Designing a minibinder against a YubB ferredoxin-like protein

The target was the YubB ferredoxin-like domain-containing protein from Mucilaginibacter.

Target sequence: MANMCRNMAVFTGEQSQLQKIAMLFTHMAIKEKQEDKGQLPSFITPDKDWFFNIEWDGDTLFYDTRWSPNFNVMQQVADHYQVGFILDYTETGNLIYGQASYEQGKLNDIFLKPSDFDKYEYDEEADAYIFENNTYENSEDILEILLDRKKGERL

Starting binder sequence: EEKDVADMSPEELQRFAAELIRLYWKYRRRQKRQGKEVELPQGENGIDFALMTPEQMEAFADFLEARHPGRKAELFRQYWAALKAQ

Modelled complex:
């Protein structure tokens, strides 16, 4: 099966629109379980880049996509409801780690390059990751630091 | 690069709150990996930072300071204080 990219999104905008989005994705999660297949809002074209493993938890959307994040689809969702979003996406097996924001019709995508993943090492004896003379239980902590640095470099 | 909370527009505040929600989920995942339970400040429509106790606020601020140097922890403290003043 295709590698799944993990996505976590928080939408921004008028509260009444955010409630409609919560209803949309909650309904899509139910349909996904009933139909056992990827889901797509009815107003999205073309019919691709579907949502899998959909969960709406209070104010946050979690879902998977095949291979990479579904920016075009998420932009269409945001445009439909006149909202913005912040979207984290991760597939470390293919060296994918990034964050996109969508505001006022403009997508801004900041992500790690494959070379960024060479900045830390796994130490088999310690069962830990080593980065800049510190140890970490999980590489995601390191990737978050590196991503935050990239965001700071743009400013 | 980031304004004080008092100087942020409503749109900037919402984007900052969305960033805090994102970071709170990462904080919670980290705590769970360490075998700790993190009580959610759960409002009717999701995470409501106004519901945090001072102890919860400081714990999250400490996480922000350790993982996201710069002003993020400082701005979160300002944000929480502004919410409590309402």
């Amino acid at each position: 099966m295709a590698n799944m990219c993990r996505n976590m999104a928080v939408f921004t905008g008028e509260q009444s629109q955010l409630q409609k989005i919560a209803m949309l994705f909650t309904h899509m999660a139910i349909k996904e379980k009933q139909e056992d297949k990827g889901q797509l809002p009815s107003f999205i074209t073309p019919d691709k880049d579907w949502f899998f493993n959909i969960e709406w938890d209070g104010d946050t959307l979690f879902y998977d996509t095949r291979w990479s994040p579904n920016f075009n689809v998420m932009q269409q969702v945001a445009d439909h409801y006149q909202v913005g979003f912040i979207l984290d996406y991760t597939e470390t097996g293919n060296l994918i780690y990034g964050q996109a924001s969508y505001e006022q019709g403009k997508l801004n995508d900041i992500f790690l390059k494959p070379s960024d993943f060479d900045k830390y090492e796994y130490d088999e004896e310690a069962d830990a990751y080593i980065f800049e003379n510190n140890t970490y239980e999980n590489s995601e902590d390191i990737l978050e630091i590196l991503l935050d640095r990239k965001k700071g470099e743009r400013l | 690069e980031e304004k004080d909370v008092a100087d942020m527009s409503p749109e900037e505040l919402q984007r900052f709150a969305a960033e805090l929600i994102r970071l709170y989920w990462k904080y919670r995942r980290r705590q769970k990996r360490q075998g700790k339970e993190v009580e959610l400040p759960q409002g009717e429509n999701g995470i409501d930072f106004a519901l945090m106790t001072p102890e919860q606020m400081e714990a999250f601020a400490d996480f922000l300071e350790a993982r996201h140097p710069g002003r993020k922890a400082e701005l979160f403290r300002q944000y929480w204080a502004a919410l409590k003043a309402q």

The structures here were computed rather than measured, so take every effect on binding as a prediction too.

The first variant was I21F+R30K. On the binder's first helix, Ile21 lay against the target's Val10 and Asp59, and Arg30 formed a salt bridge with its Asp141. Predicted binding was greatly reduced, and the starting design remained the running best. No reliable bound structure emerged. Perhaps the aromatic ring was too bulky, but either mutation could have been responsible.

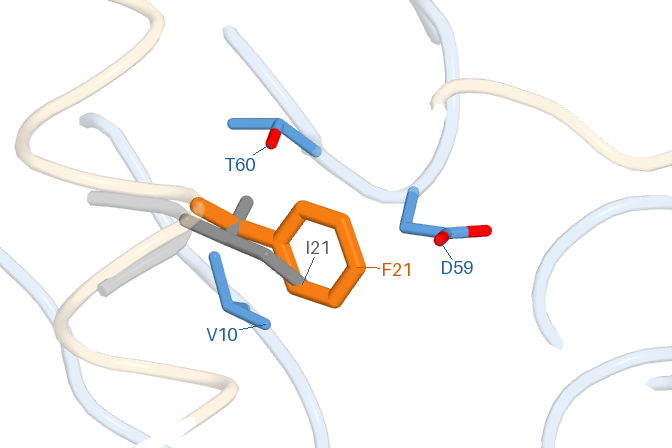
I21F near target Val10, Asp59 and Thr60, with the old side chain gray, the new one orange and target residues blue. Throughout, dashed lines are the polar contacts of just the one model drawn; only those that persist from model to model count as bonds in the text.

Next came I47M, in a binder loop where the Ile47 backbone hydrogen-bonded to target Asp59. Predicted affinity increased, making this the running best. Methionine kept the same backbone bond, so the contacts did not explain the gain.

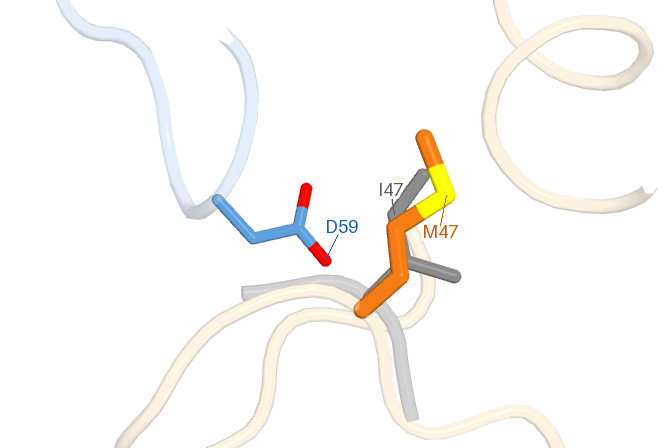
I47M beside target Asp59.

A18T+R33S+H68R changed two helix residues, Ala18 against target Val10 and Arg33 against target Asn138, along with a loop histidine that grazed target Glu144 and Asp148. This variant was expected to be a much weaker binder. Thr18 met target Ile86 instead, Ser33 had no lasting partner, and Arg68 only brushed Glu144. The binder's Gln14 and Arg15 also lost contacts, suggesting that the helix had loosened at both ends despite new contacts in its middle.

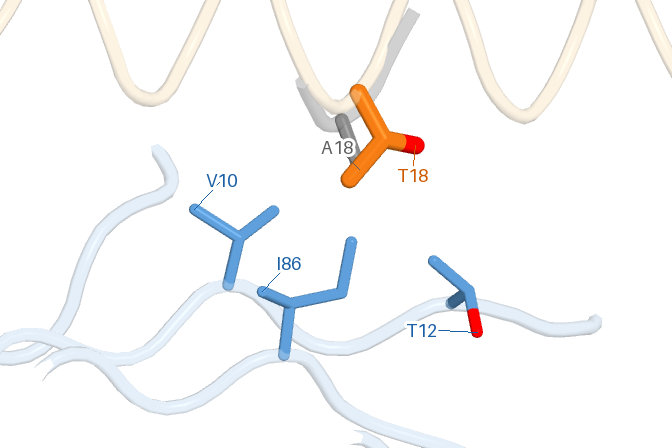
A18T with target Val10, Thr12 and Ile86.

A18L+E19D+N45H again replaced the alanine facing target Val10. Its neighbor Glu19 paired with target Lys151 but sat near the like-charged Asp148, while the binder's loop residue Asn45 touched target Gln15 and hydrogen-bonded to Gln19. Predicted affinity decreased sharply. The binder could not be placed with confidence. Position 18 may have had little spare room, although it was never changed alone.

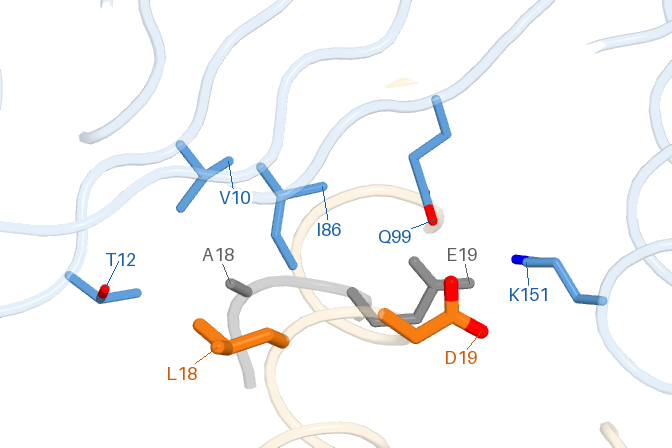
E19D and A18L near target Val10, Ile86 and Lys151.

W25R replaced a mid-helix tryptophan that nestled among the target's Met8, Asp57, Thr60 and Phe62 and hydrogen-bonded to Thr60. The mutation was predicted to be neutral and was not carried forward. Arginine preserved most of those contacts, bonded to the Asp57 backbone and formed salt bridges with target Asp57 and Asp59. Charge pairing plausibly compensated for losing the broad ring.

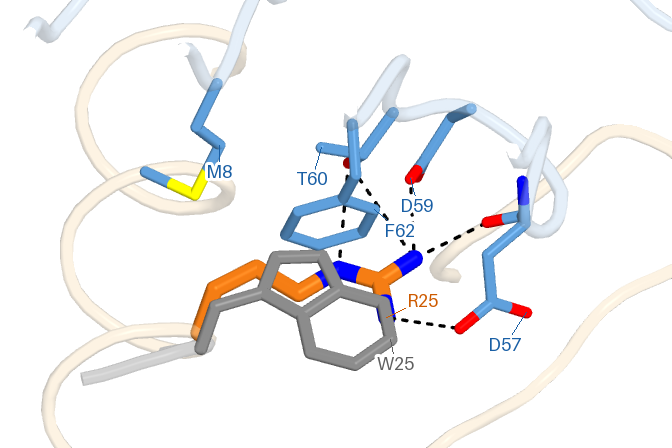
W25R among target Met8, Asp57, Asp59, Thr60 and Phe62.

Q42F altered a loop glutamine that only skimmed target Gly58. It was predicted to weaken binding. Phe42 found no stable partner, and the binder's Ala18 and Ile21 lost their packing, while its Leu23 and Lys26 gained some. The loop may therefore have influenced how the helix sat.

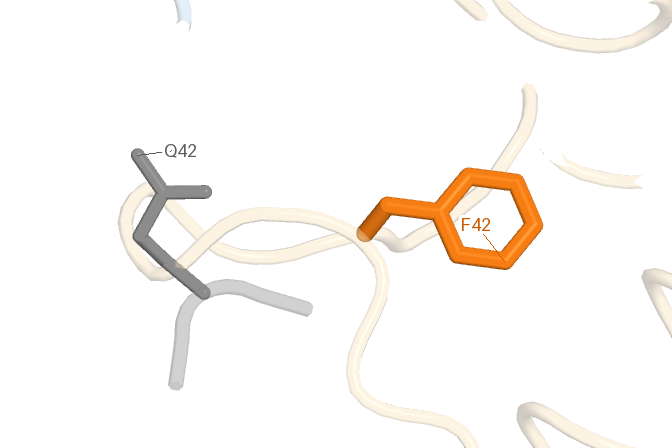
Q42F, with the old binder laid onto the new pose and no target residue close enough to draw.

In R22N+W25T+R33H, the outgoing Arg22 rested on target Met8 and formed salt bridges with Asp88 and Glu144, though close to the target's positive Lys151. Binder Trp25 covered the patch around target Phe62, and Arg33 touched target Asn138. Predicted binding was severely reduced. No dependable complex was obtained. Threonine was probably too small to stand in for tryptophan, but its effect could not be separated from the others.

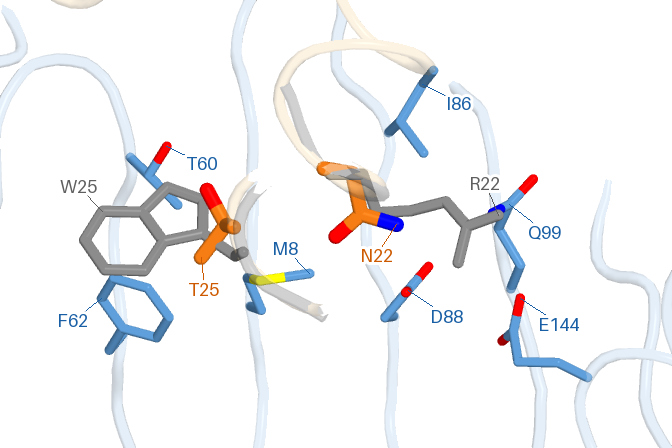
R22N and W25T, overlaid on the earlier pose, near target Met8, Phe62, Asp88 and Glu144.

Q14E+R15K+W25R combined the tryptophan-to-arginine swap at that patch with changes early in the helix. There, Gln14 touched target Thr12 and bonded to the Gly13 backbone, and binder Arg15 paired with target Glu103. The combination was predicted to be deleterious. Neither Glu14 nor Lys15 held on to the target, and the binder shifted, losing packing at Ala18 and Ile21, although Arg25 paired with target Asp59. Since W25R alone had been neutral, the other mutations were the likelier cause.

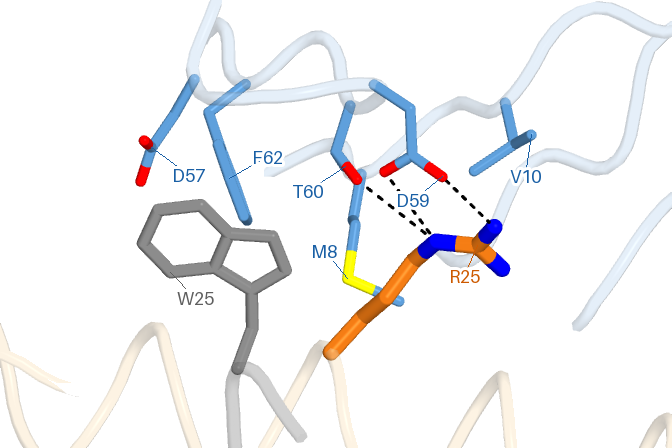
W25R with target Met8, Val10, Asp57, Asp59, Thr60 and Phe62.

R22E reversed the charge of the arginine that bridged target Asp88 and Glu144. Predicted affinity decreased steeply. There was no trustworthy structure to inspect, but a carboxylate facing those acids would presumably have turned attraction into repulsion.

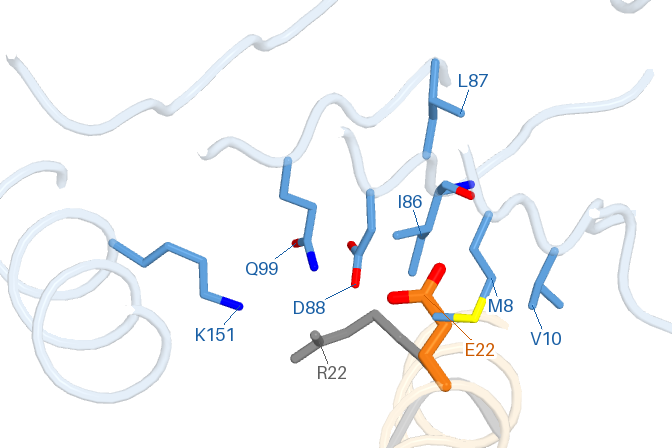
R22E, overlaid on the earlier pose, near target Met8, Asp88, Gln99 and Lys151.

I21K+R22N replaced the same arginine together with the isoleucine lying against target Val10 and Asp59. Predicted binding was improved, and both mutations joined I47M in the running best. Lys21 retained the packing and added a salt bridge to Asp59, as lysine can with its long hydrocarbon stem and charged tip. Asn22 hydrogen-bonded to target Asp88, giving up arginine's salt bridges but also its unfavorable charge near target Lys151. Either mutation may have helped, and asparagine here was evidently tolerable in this setting.

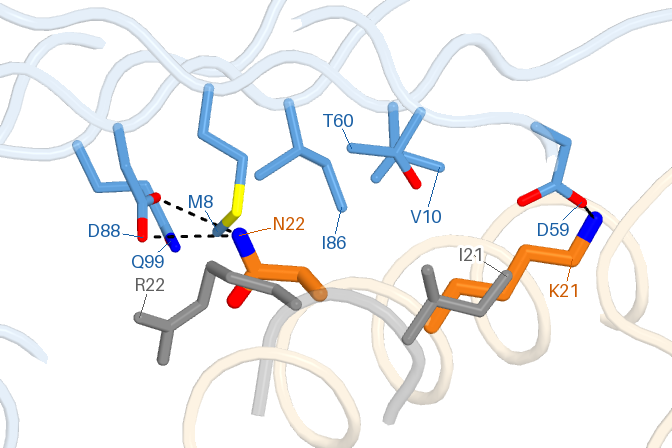
R22N and I21K with target Val10, Asp59, Asp88 and Gln99.

On that background came E19L+W25Y+R33H. Binder Glu19 now touched target Ile86, Trp25 occupied its usual patch, and Arg33 reached target Asn138 and Asp141. Together the mutations were predicted to weaken binding greatly. Leu19 met target Leu155. Tyr25 kept the packing but traded the hydrogen bond with target Thr60 for one with the Asp57 backbone, while His33 bonded to Asn138 without the salt bridge to Asp141. Those lost polar links may have mattered more than their replacements.

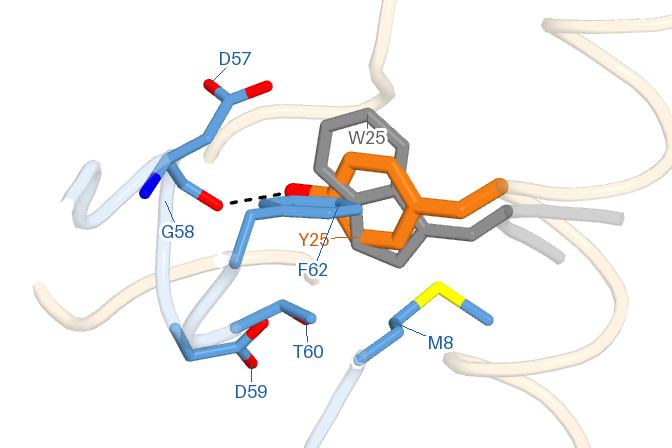
W25Y among target Met8, Asp57, Thr60 and Phe62.

M8Y+R29K+R30F involved a binder loop methionine with no lasting target contact and two helix arginines: Arg29 grazed target Met8 and Phe62, and Arg30 grazed target Asp141. The variant was expected to be a stronger binder and became the running best. Lys29 formed a salt bridge with target Glu140, Phe30 settled against Asp141, and Tyr8 stayed unengaged. Firmer contact along this part of the helix was a plausible explanation, though no mutation was made alone.

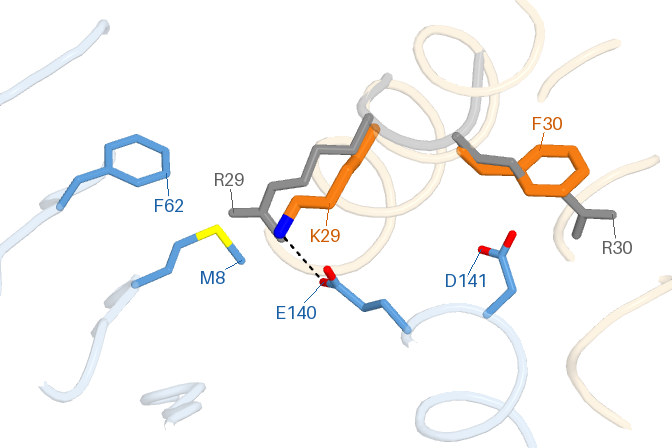
R29K and R30F with target Met8, Phe62, Glu140 and Asp141.

K21A+M47R changed two binder residues that held target Asp59, Lys21 through its side chain and Met47 through its backbone. This was predicted to be strongly deleterious. No convincing bound arrangement was found. Alanine could not supply the salt bridge and probably fell short of target Val10, but the loop arginine may also have contributed.

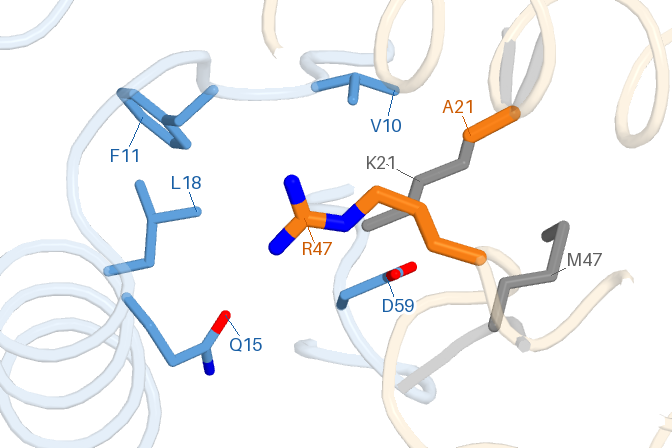
K21A and M47R, overlaid on the earlier pose, near target Val10, Gln15 and Asp59.

K21Y changed only the lysine that lay across target Val10 and paired with Asp59. Predicted binding was greatly reduced. The binder's position was again uncertain. Tyrosine removed the charge and, like the earlier phenylalanine, introduced a rigid ring where a slimmer chain seemed to fit better.

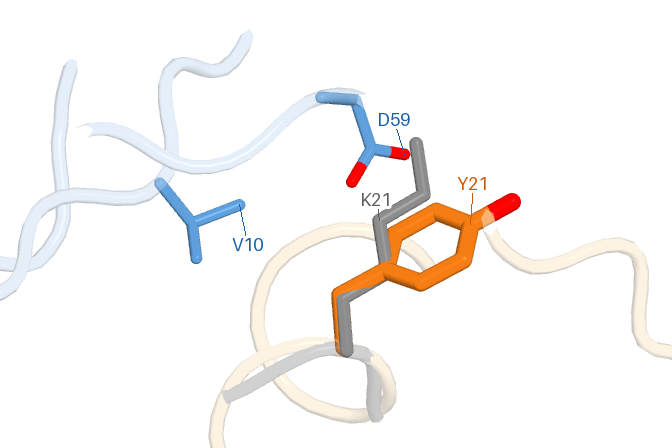
K21Y, overlaid on the earlier pose, beside target Val10 and Asp59.

F30Q replaced the ring resting against target Asp141. Predicted binding was essentially unchanged, and the running best kept phenylalanine. Gln30 made only glancing contact, while the binder's Asn45 gained a backbone hydrogen bond to target Gln15. The ring thus seemed dispensable, which pointed tentatively to Lys29 for the earlier gain.

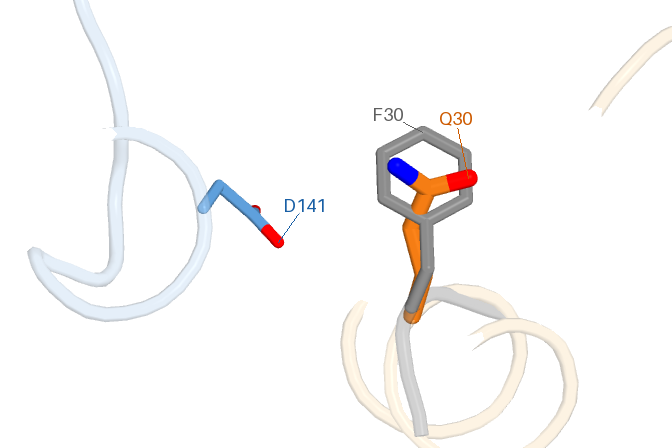
F30Q beside target Asp141.

The overall best design carried M8Y+I21K+R22N+R29K+R30F+I47M. Its interface was modelled with confidence, and it was expected to be a much stronger binder than the starting design.

Final binder sequence: EEKDVADYSPEELQRFAAELKNLYWKYRKFQKRQGKEVELPQGENGMDFALMTPEQMEAFADFLEARHPGRKAELFRQYWAALKAQ

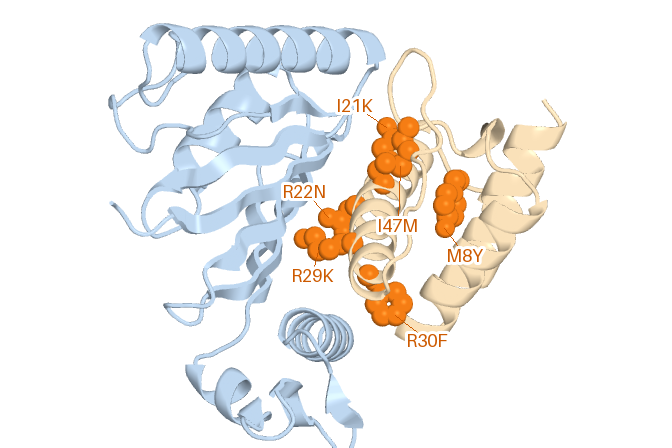
The final complex, with the target pale blue, the binder pale orange and side chains that differ from the start as orange spheres.

So what did this target want from a binder? The predictions favored a helix that covered a small nonpolar patch and met the surrounding acids with positive or hydrogen-bonding groups. At its center, they favored Lys21 across target Val10 and Asp59, together with Asn22 bonding to target Asp88 and Gln99. Position 25 suited a large side chain, tryptophan or arginine, that covered target Met8 and Phe62 and bonded to Thr60.

Farther along, the binder's Lys26, Lys29 and Arg33 supplied positive charge to the target's Asp88, Glu140, Asp141 and Glu144, while position 30 accepted phenylalanine or glutamine. The favored design also kept Gln14 against target Gly13, Arg15 paired with target Glu103, and the Met47 backbone bonded to target Asp59.

The predictions argued most directly against an acid at binder position 22 and an aromatic ring at 21 or 42. Less certainly, because those mutations came in groups, they discouraged enlarging Ala18, shrinking Lys21 or Trp25, and replacing Gln14, Arg15 or Arg33.